The binder covers a surface of strands, loops and short helical stretches on an MmcQ/YjbR family DNA-binding protein from an Acidobacteriota bacterium. The patch mixes aromatic and aliphatic side chains with positively charged ones, and the starting design, a 70-residue minibinder, meets it with two helices and the loop between them.

The target, possibly one domain of a larger protein: MGGSRFHEPMGGCSGRRALRHTAYQAGLTTRHGEVQDLLRDLPGILEKPLWGGLTYRYRDRVVFVLTRRARSILLEMKLTEFEADAALRLPGVRPHSFTRLARTGWIGLSITATTPLSRVSDLVDRSYELRVESSSPI

The starting binder: SEELEYYEREEKEFRKEIKKMEAALEAEGSEEQAEELVYQLVVLKSDFGYNMHLFREFMRRERRRRGLPN

This is the structural model for those sequences.
């Protein structure tokens, strides 16, 4: 007689998986927007949409590349070689996929719905400072 | 068919150009030029992805026309 009708999971495994997928994707979409806002707020940065991603330019040079993946967001940026080596110890940081860029301090940061925004902003701020300094004649 | 040969040729040309640009990126001595090559490569890979989408759609249509599984 009507035990604990906690509303037995309907759809079983596939229904529960679909719900978790939807919530994760919503969180990833929110994080993507937060990262876009962070980059757009940098002085002198111009966002240029691409098929499959976004580029961010300072004085016509690419300084960030942002790509949405199925389960993560990839943010590519340049640090000094020393800072890039140190950053590789952080979760989600790897050398740039192109060896030529990796050798000069380009990294990729994999961002998930749970990646702290402070980690993203710390790396972004450092990379931005580097790129502004190298691009400014004054 | 001529359409199949077209898509196979386009795929081959994209893969060739991507490999060429990846090699140019690896060999590039100028940081500024390497950064520009990254941008061009992102665009080229995006165009390749779209071409492959069209190719897959063509193959689906051909399989349906012939009564084969998709």
């Amino acid at each position: 007689m009507g035990g604990s009708r906690f509303h037995e999971p309907m759809g079983g495994c596939s229904g529960r998986r679909a719900l978790r997928h939807t919530a994760y994707q919503a969180g990833l979409t929110t994080r993507h927007g937060e990262v876009q806002d962070l980059l757009r707020d940098l002085p002198g940065i111009l966002e240029k949409p691409l098929w499959g991603g976004l580029t961010y330019r300072y004085r016509d040079r690419v300084v960030f590349v942002l790509t949405r993946r199925a389960r993560s967001i990839l943010l590519e940026m340049k640090l000094t070689e020393f800072e890039a080596d140190a950053a590789l110890r952080l979760p989600g940081v790897r050398p740039h996929s192109f060896t030529r860029l990796a050798r000069t301090g380009w990294i990729g940061l994999s961002i998930t719905a749970t990646t702290p925004l402070s980690r993203v902003s710390d790396l972004v701020d450092r990379s931005y400072e580097l790129r502004v300094e190298s691009s400014s004649p004054i | 068919s001529e359409e199949l040969e077209y898509y196979e040729r386009e795929e081959k040309e994209f893969r060739k150009e991507i490999k060429k640009m990846e090699a140019a990126l690896e060999a590039e001595g100028s940081e500024e030029q390497a950064e520009e090559l990254v941008y061009q490569l992102v665009v080229l890979k995006s165009d390749f992805g779209y071409n492959m989408h069209l190719f897959r759609e063509f193959m689906r249509r051909e399989r349906r026309r012939r009564g084969l599984p998709n």

The binder's first helix and loop lie against the target's F98 and R100. Its second helix runs from the target's R61, K78 and R131, past L101 and V62, to L50 and W51. Each mutant is compared with the baseline, the best design up to that point. All structures and binding effects here are computed, so however plausible they look, none has been measured.

## Mutant 1: E36N+S46R

E36N+S46R ranks lower than the starting design. The binder's E36 only grazes the target's D60 and R61, whereas S46 sits against the target's W51 and hydrogen-bonds to its backbone. Arginine may be too long for that close approach, but the model finds no reliable placement for the mutant, so this remains an inference.

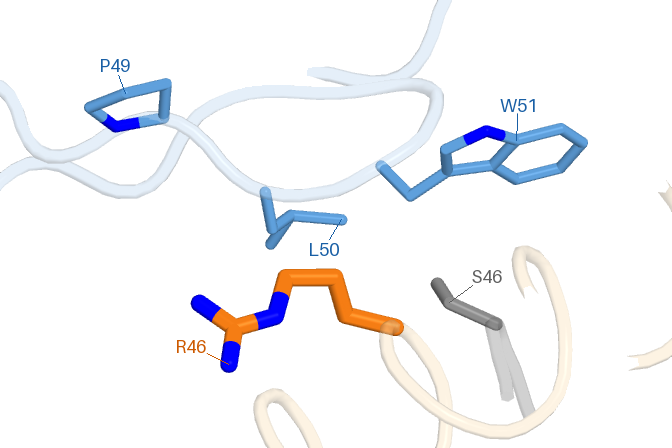
S46R beside the target's P49, L50 and W51, with the old side chain gray, the new one orange and target residues blue. Here and below, any dashes link polar atoms that lie close in one sampled model; the text follows the consensus of the predictions, so the two can differ.

## Mutant 2: E26I+Y39P

With E26I+Y39P, binding is predicted to be impaired. In the baseline, E26 brushes the target's R100 and Y39 rests on its V62. Proline removes the aromatic ring and, lacking a backbone NH, tends to disrupt a helix. Either effect could explain why no convincing complex emerges, and E26I may contribute too.

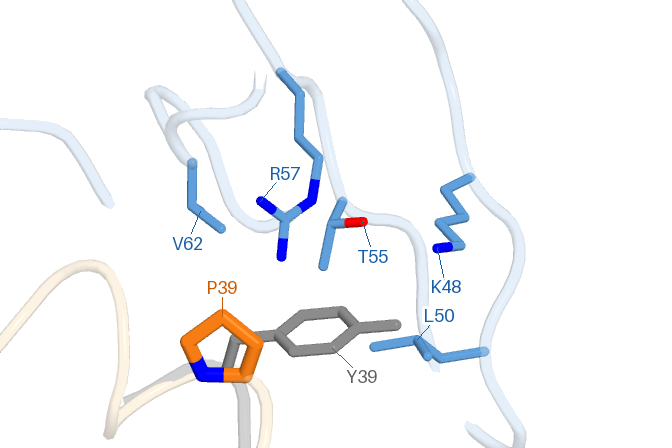
Y39P overlaid on the baseline pose, near the target's K48, L50, T55, R57 and V62.

## Mutant 3: E22G+L25E

E22G+L25E is less likely to bind, by the model, and its position on the target is uncertain. Both substitutions fall in the first helix, where E22 just reaches the target's F98 and L25 lies against F98 and R100. Glutamate probably suits that aromatic contact less well than leucine, while glycine may loosen the helix.

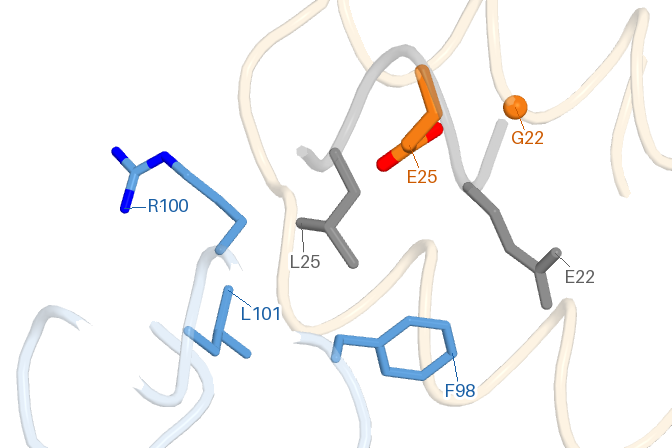
L25E and E22G on the baseline pose, with the target's F98, R100 and L101.

## Mutant 4: E22L+L41Y

A predicted loss follows from E22L+L41Y. The original residues approach the target's F98 from different helices, E22 lightly and L41 more closely. Leucine and tyrosine both seem reasonable partners for phenylalanine, yet the model cannot settle on a pose. The larger tyrosine may crowd the site.

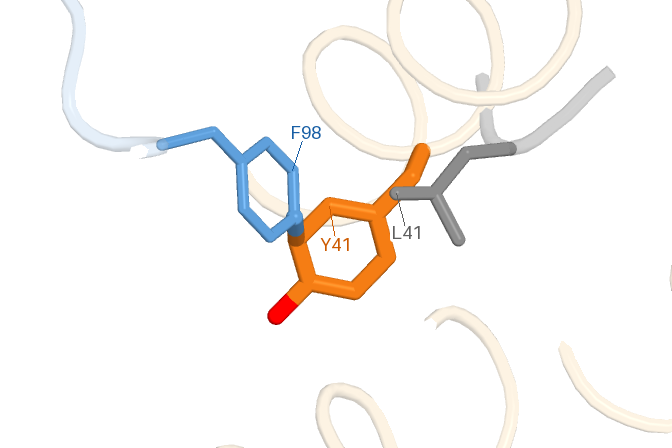
L41Y next to the target's F98.

## Mutant 5: E26L+E31S

The E26L+E31S pair ranks below the baseline. The binder's E26 has only a glancing contact with the target's R100, but E31 forms a salt bridge with K78 and leans on T104. Serine has neither the charge nor the reach to replace it. With no trustworthy pose, the effects of the two substitutions cannot be separated.

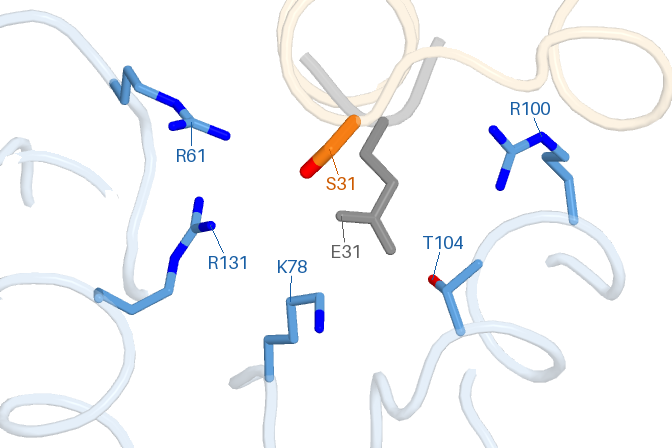
E31S superimposed on the baseline pose, among the target's R61, K78, R100, T104 and R131.

## Mutant 6: E32Y+E35L

E32Y+E35L is predicted to impair binding. Both glutamates in the baseline form salt bridges with the target's R61, and E35 also pairs with R131 and lies against W106. Tyrosine and leucine offer hydrophobic surface but leave those arginines without their acidic partners, a plausible reason why the mutant cannot be placed with confidence.

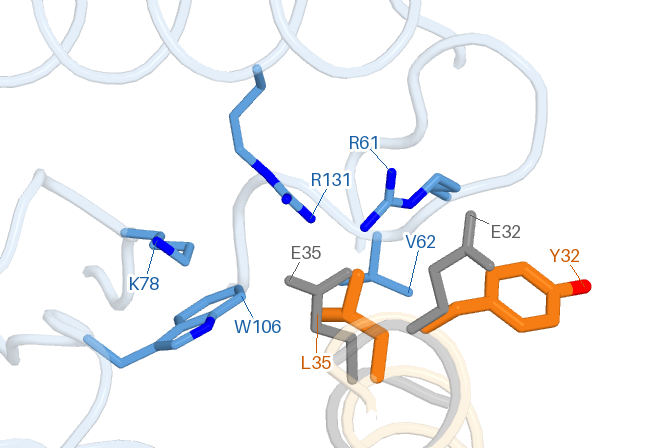
E35L and E32Y on the baseline pose, facing the target's R61, V62, K78, W106 and R131.

## Mutant 7: A34V+L41I

For A34V+L41I, the model predicts a loss. On the second helix, A34 nestles against the target's R100 and L41 against F98. The changes look mild, but both new residues branch right next to the backbone, which is less favorable in a helix and alters the packing surface. No dependable pose is available to test that explanation.

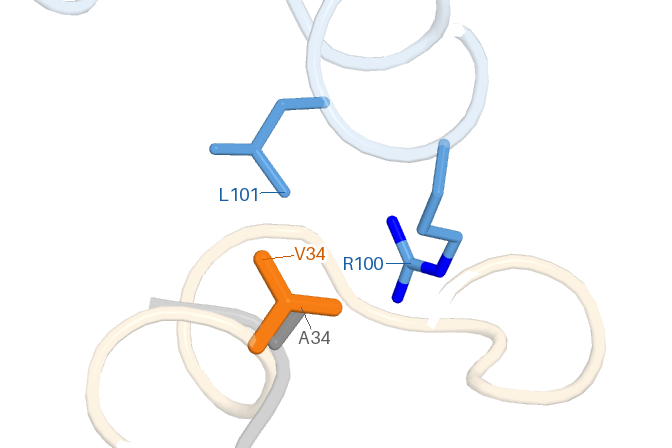
A34V laid onto the baseline pose, by the target's R100 and L101.

## Mutant 8: V38L+K45R

V38L+K45R brings a large predicted gain. Where the binder's V38 touches the target's L101, the longer L38 reaches both L101 and W106. Position 45 stays at the fringe of the target's F98 with either side chain.

Other binder residues engage as well: E26 now lies against the target's F98 and hydrogen-bonds to the T99 backbone, and Y39 meets R57. Better filling of the hydrophobic space by leucine is the likelier explanation, though neither substitution is tested alone. Both are carried forward as the new baseline.

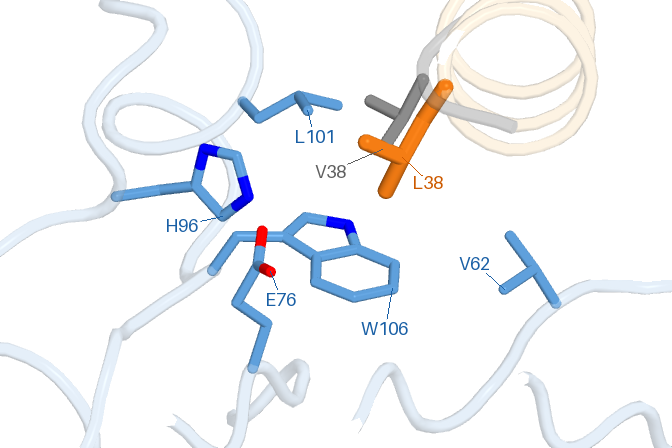
V38L among the target's V62, E76, H96, L101 and W106.

## Mutant 9: E26R+E35S

E26R+E35S ranks far lower than this baseline and has no clear binding pose. The binder's E26 lies along the target's F98 and T99, hydrogen-bonding to the backbone of T99 and R100. E35 bridges to R61 and R131 and hydrogen-bonds to W106. Arginine reverses the charge at the first site and serine removes it at the second, so both polar networks probably suffer.

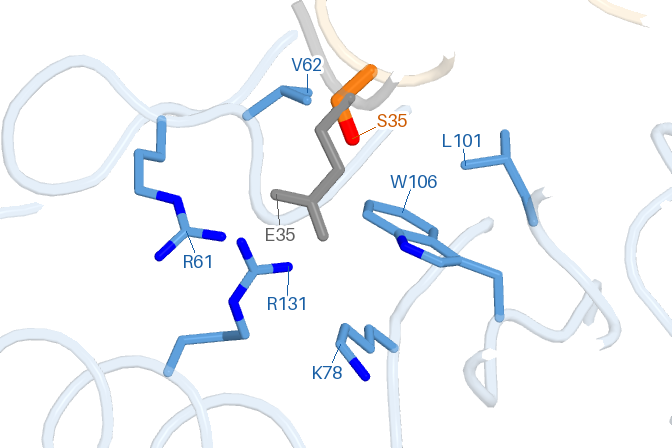
E35S on the baseline pose, with the target's R61, V62, K78, L101, W106 and R131.

## Mutant 10: E35V+Y50L

By the model, E35V+Y50L is much less likely to bind. Valine cannot reproduce the bonds that E35 makes with the target's R61, R131 and W106. Farther along the helix, leucine replaces the ring that Y50 sets against the target's W51. Weakening these distant sites together may be why no pose is convincing.

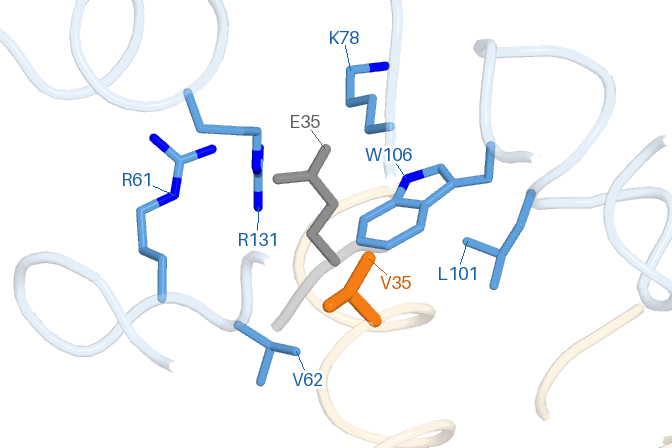
E35V near the target's R61, V62, K78, L101, W106 and R131.

## Mutant 11: A23K+Q33R

With A23K+Q33R, the modelled interface improves. Neither position, one on each binder helix, keeps in steady touch with the target before or after the change, so the contacts do not explain the result. An effect on the binder's own fold or charge balance is possible. Both substitutions join V38L+K45R in the baseline.

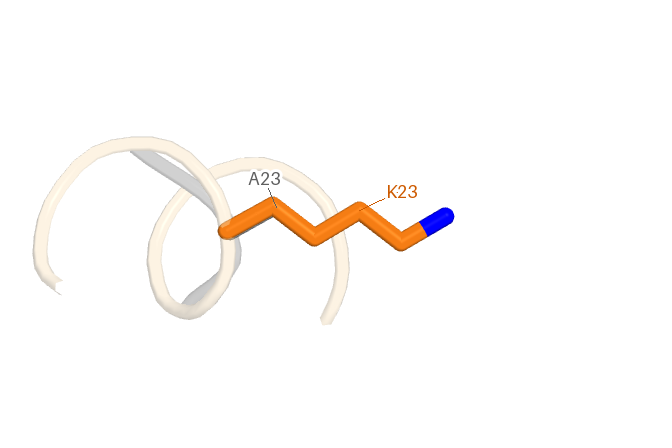
A23K, with no target residue close enough to be drawn.

## Mutant 12: E22A+S30T

E22A+S30T produces a large predicted loss. In the current baseline, E22 rests against the target's F98, while S30 in the loop only skims R100. Alanine may be too short to keep the F98 contact, and threonine could reshape the loop. The mutant's pose is too uncertain to distinguish these ideas.

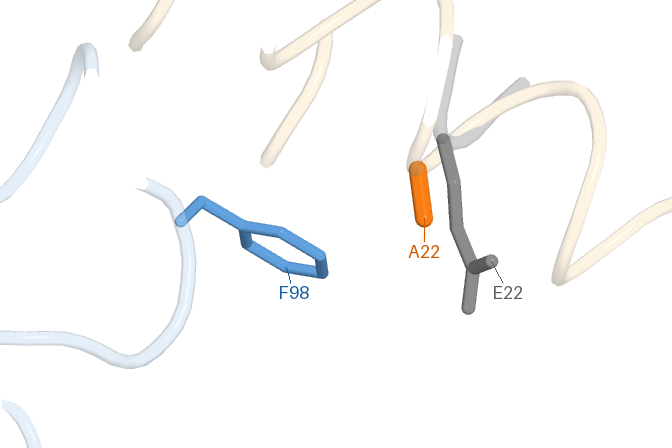
E22A alongside the target's F98.

## Mutant 13: E32Y+V42P

Binding is predicted to be severely impaired by E32Y+V42P. The binder's E32 now makes little contact with the target's R61, whereas V42 sits on T55 and V65. A proline there could kink the helix in the middle of its binding face. That makes it the stronger suspect, although the model offers no reliable complex.

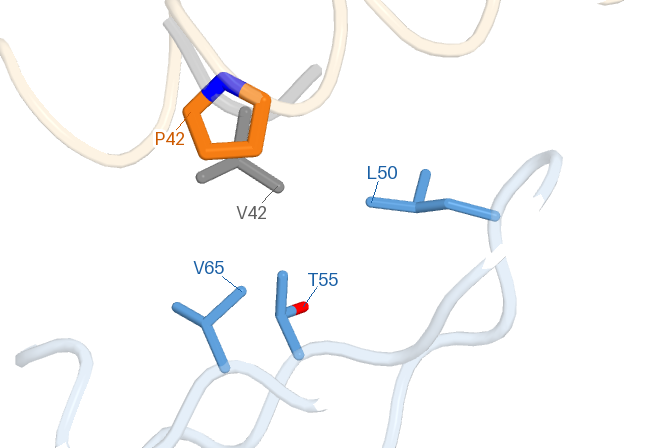
V42P overlaid on the baseline pose, near the target's L50, T55 and V65.

## Mutant 14: E31A+L38M

The modelled interface deteriorates with E31A+L38M. A31 gives up the salt bridge to the target's K78 and only grazes R100 and T104. M38 keeps the leucine's contacts with L101 and W106 and adds V62. Elsewhere, the binder's L25 and A34 lose their packing against the target's R100, and Y39 loses its hydrogen bond to K48. Methionine's extra reach apparently does not offset these losses, but its own effect is not isolated.

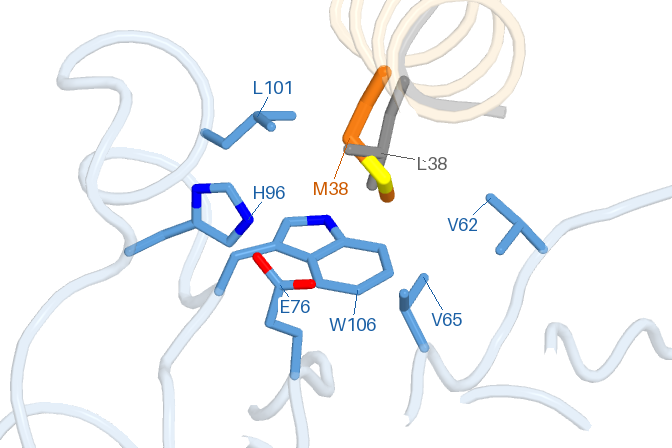
L38M surrounded by the target's V62, V65, E76, H96, L101 and W106.

## Mutant 15: E35Q+Y50E

E35Q+Y50E ranks far lower, and the binder adopts a different pose. Q35 leaves the target's R61, R131 and W106 to lie against W51 and hydrogen-bond to its backbone. E50 goes the other way, leaving W51 to meet R61, form a salt bridge with R131 and hydrogen-bond to S134. The arginines seem to draw in the carboxylate at its new position, suggesting that charge placement helps orient the binder.

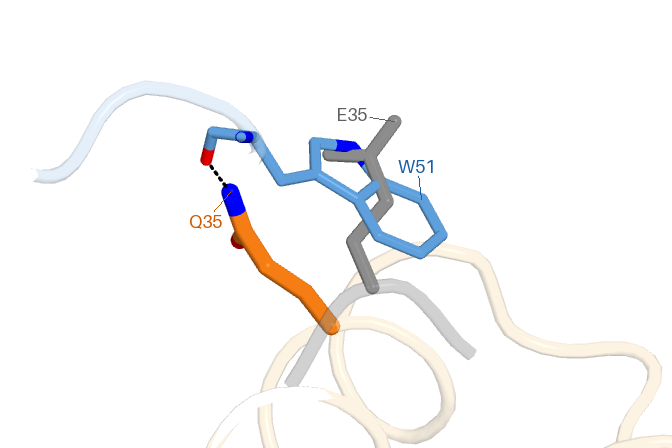
E35Q by the target's W51, with the old binder laid onto the new pose.

## Mutant 16: L38A+Y50F

L38A+Y50F gives a steep predicted loss. A38 touches the target's F98 and L101 but no longer reaches W106, while F50 still lies against W51. The first helix changes its contacts too: E22 and E26 leave the target's F98 and L25 leaves L101, although E26 gains a salt bridge with R103. Since the aromatic contact at position 50 survives, the space left by alanine is the more likely cause.

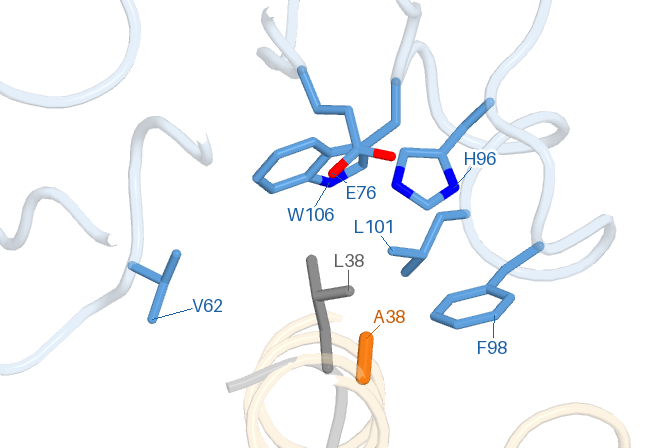
L38A amid the target's V62, E76, H96, F98, L101 and W106.

## What the target wants

The best design carries A23K+Q33R+V38L+K45R. It ranks far higher than the start, and the model is confident in its interface.

Its sequence: SEELEYYEREEKEFRKEIKKMEKALEAEGSEERAEELLYQLVVLRSDFGYNMHLFREFMRRERRRRGLPN

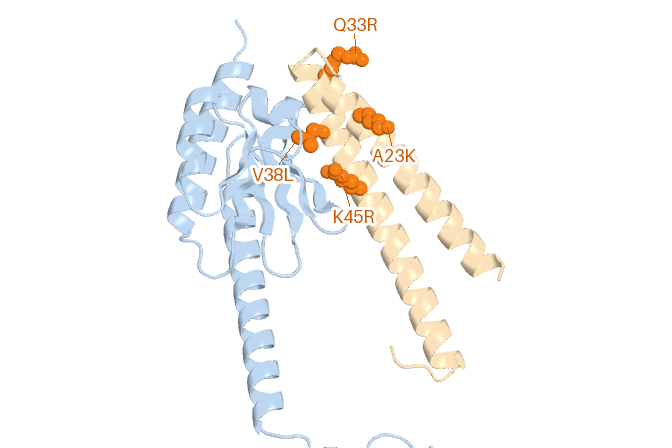
The whole final complex, with the target pale blue, the binder pale orange and the side chains that differ from the start as orange spheres.

Because every mutant pairs two substitutions, preferences at single positions are inferences. The predictions favor a hydrophobic center, with leucine at binder position 38 reaching the target's L101 and W106, and V42 on T55 and V65. The binder's E22, L25, L41 and R45 gather around the target's F98, while small A34 fits against R100. Y39 supplies a ring for the target's T55, R57 and V62 and a hydrogen bond to K48.

Around that center, the model favors glutamates: E35 for the target's R61, R131 and W106, E31 for K78, and E26 for the backbone of T99 and R100. At the far end, small S46 and aromatic Y50 meet the target's W51. K23 and R33 come with a predicted gain despite having no steady target contact.

The predictions argue against proline in the second helix, a very short side chain at position 38, added bulk or branching at positions 34, 41 and 46, and shortening the side chain at position 22. They also disfavor removing the charge at position 31 or 35, as every mutant that does so ranks lower.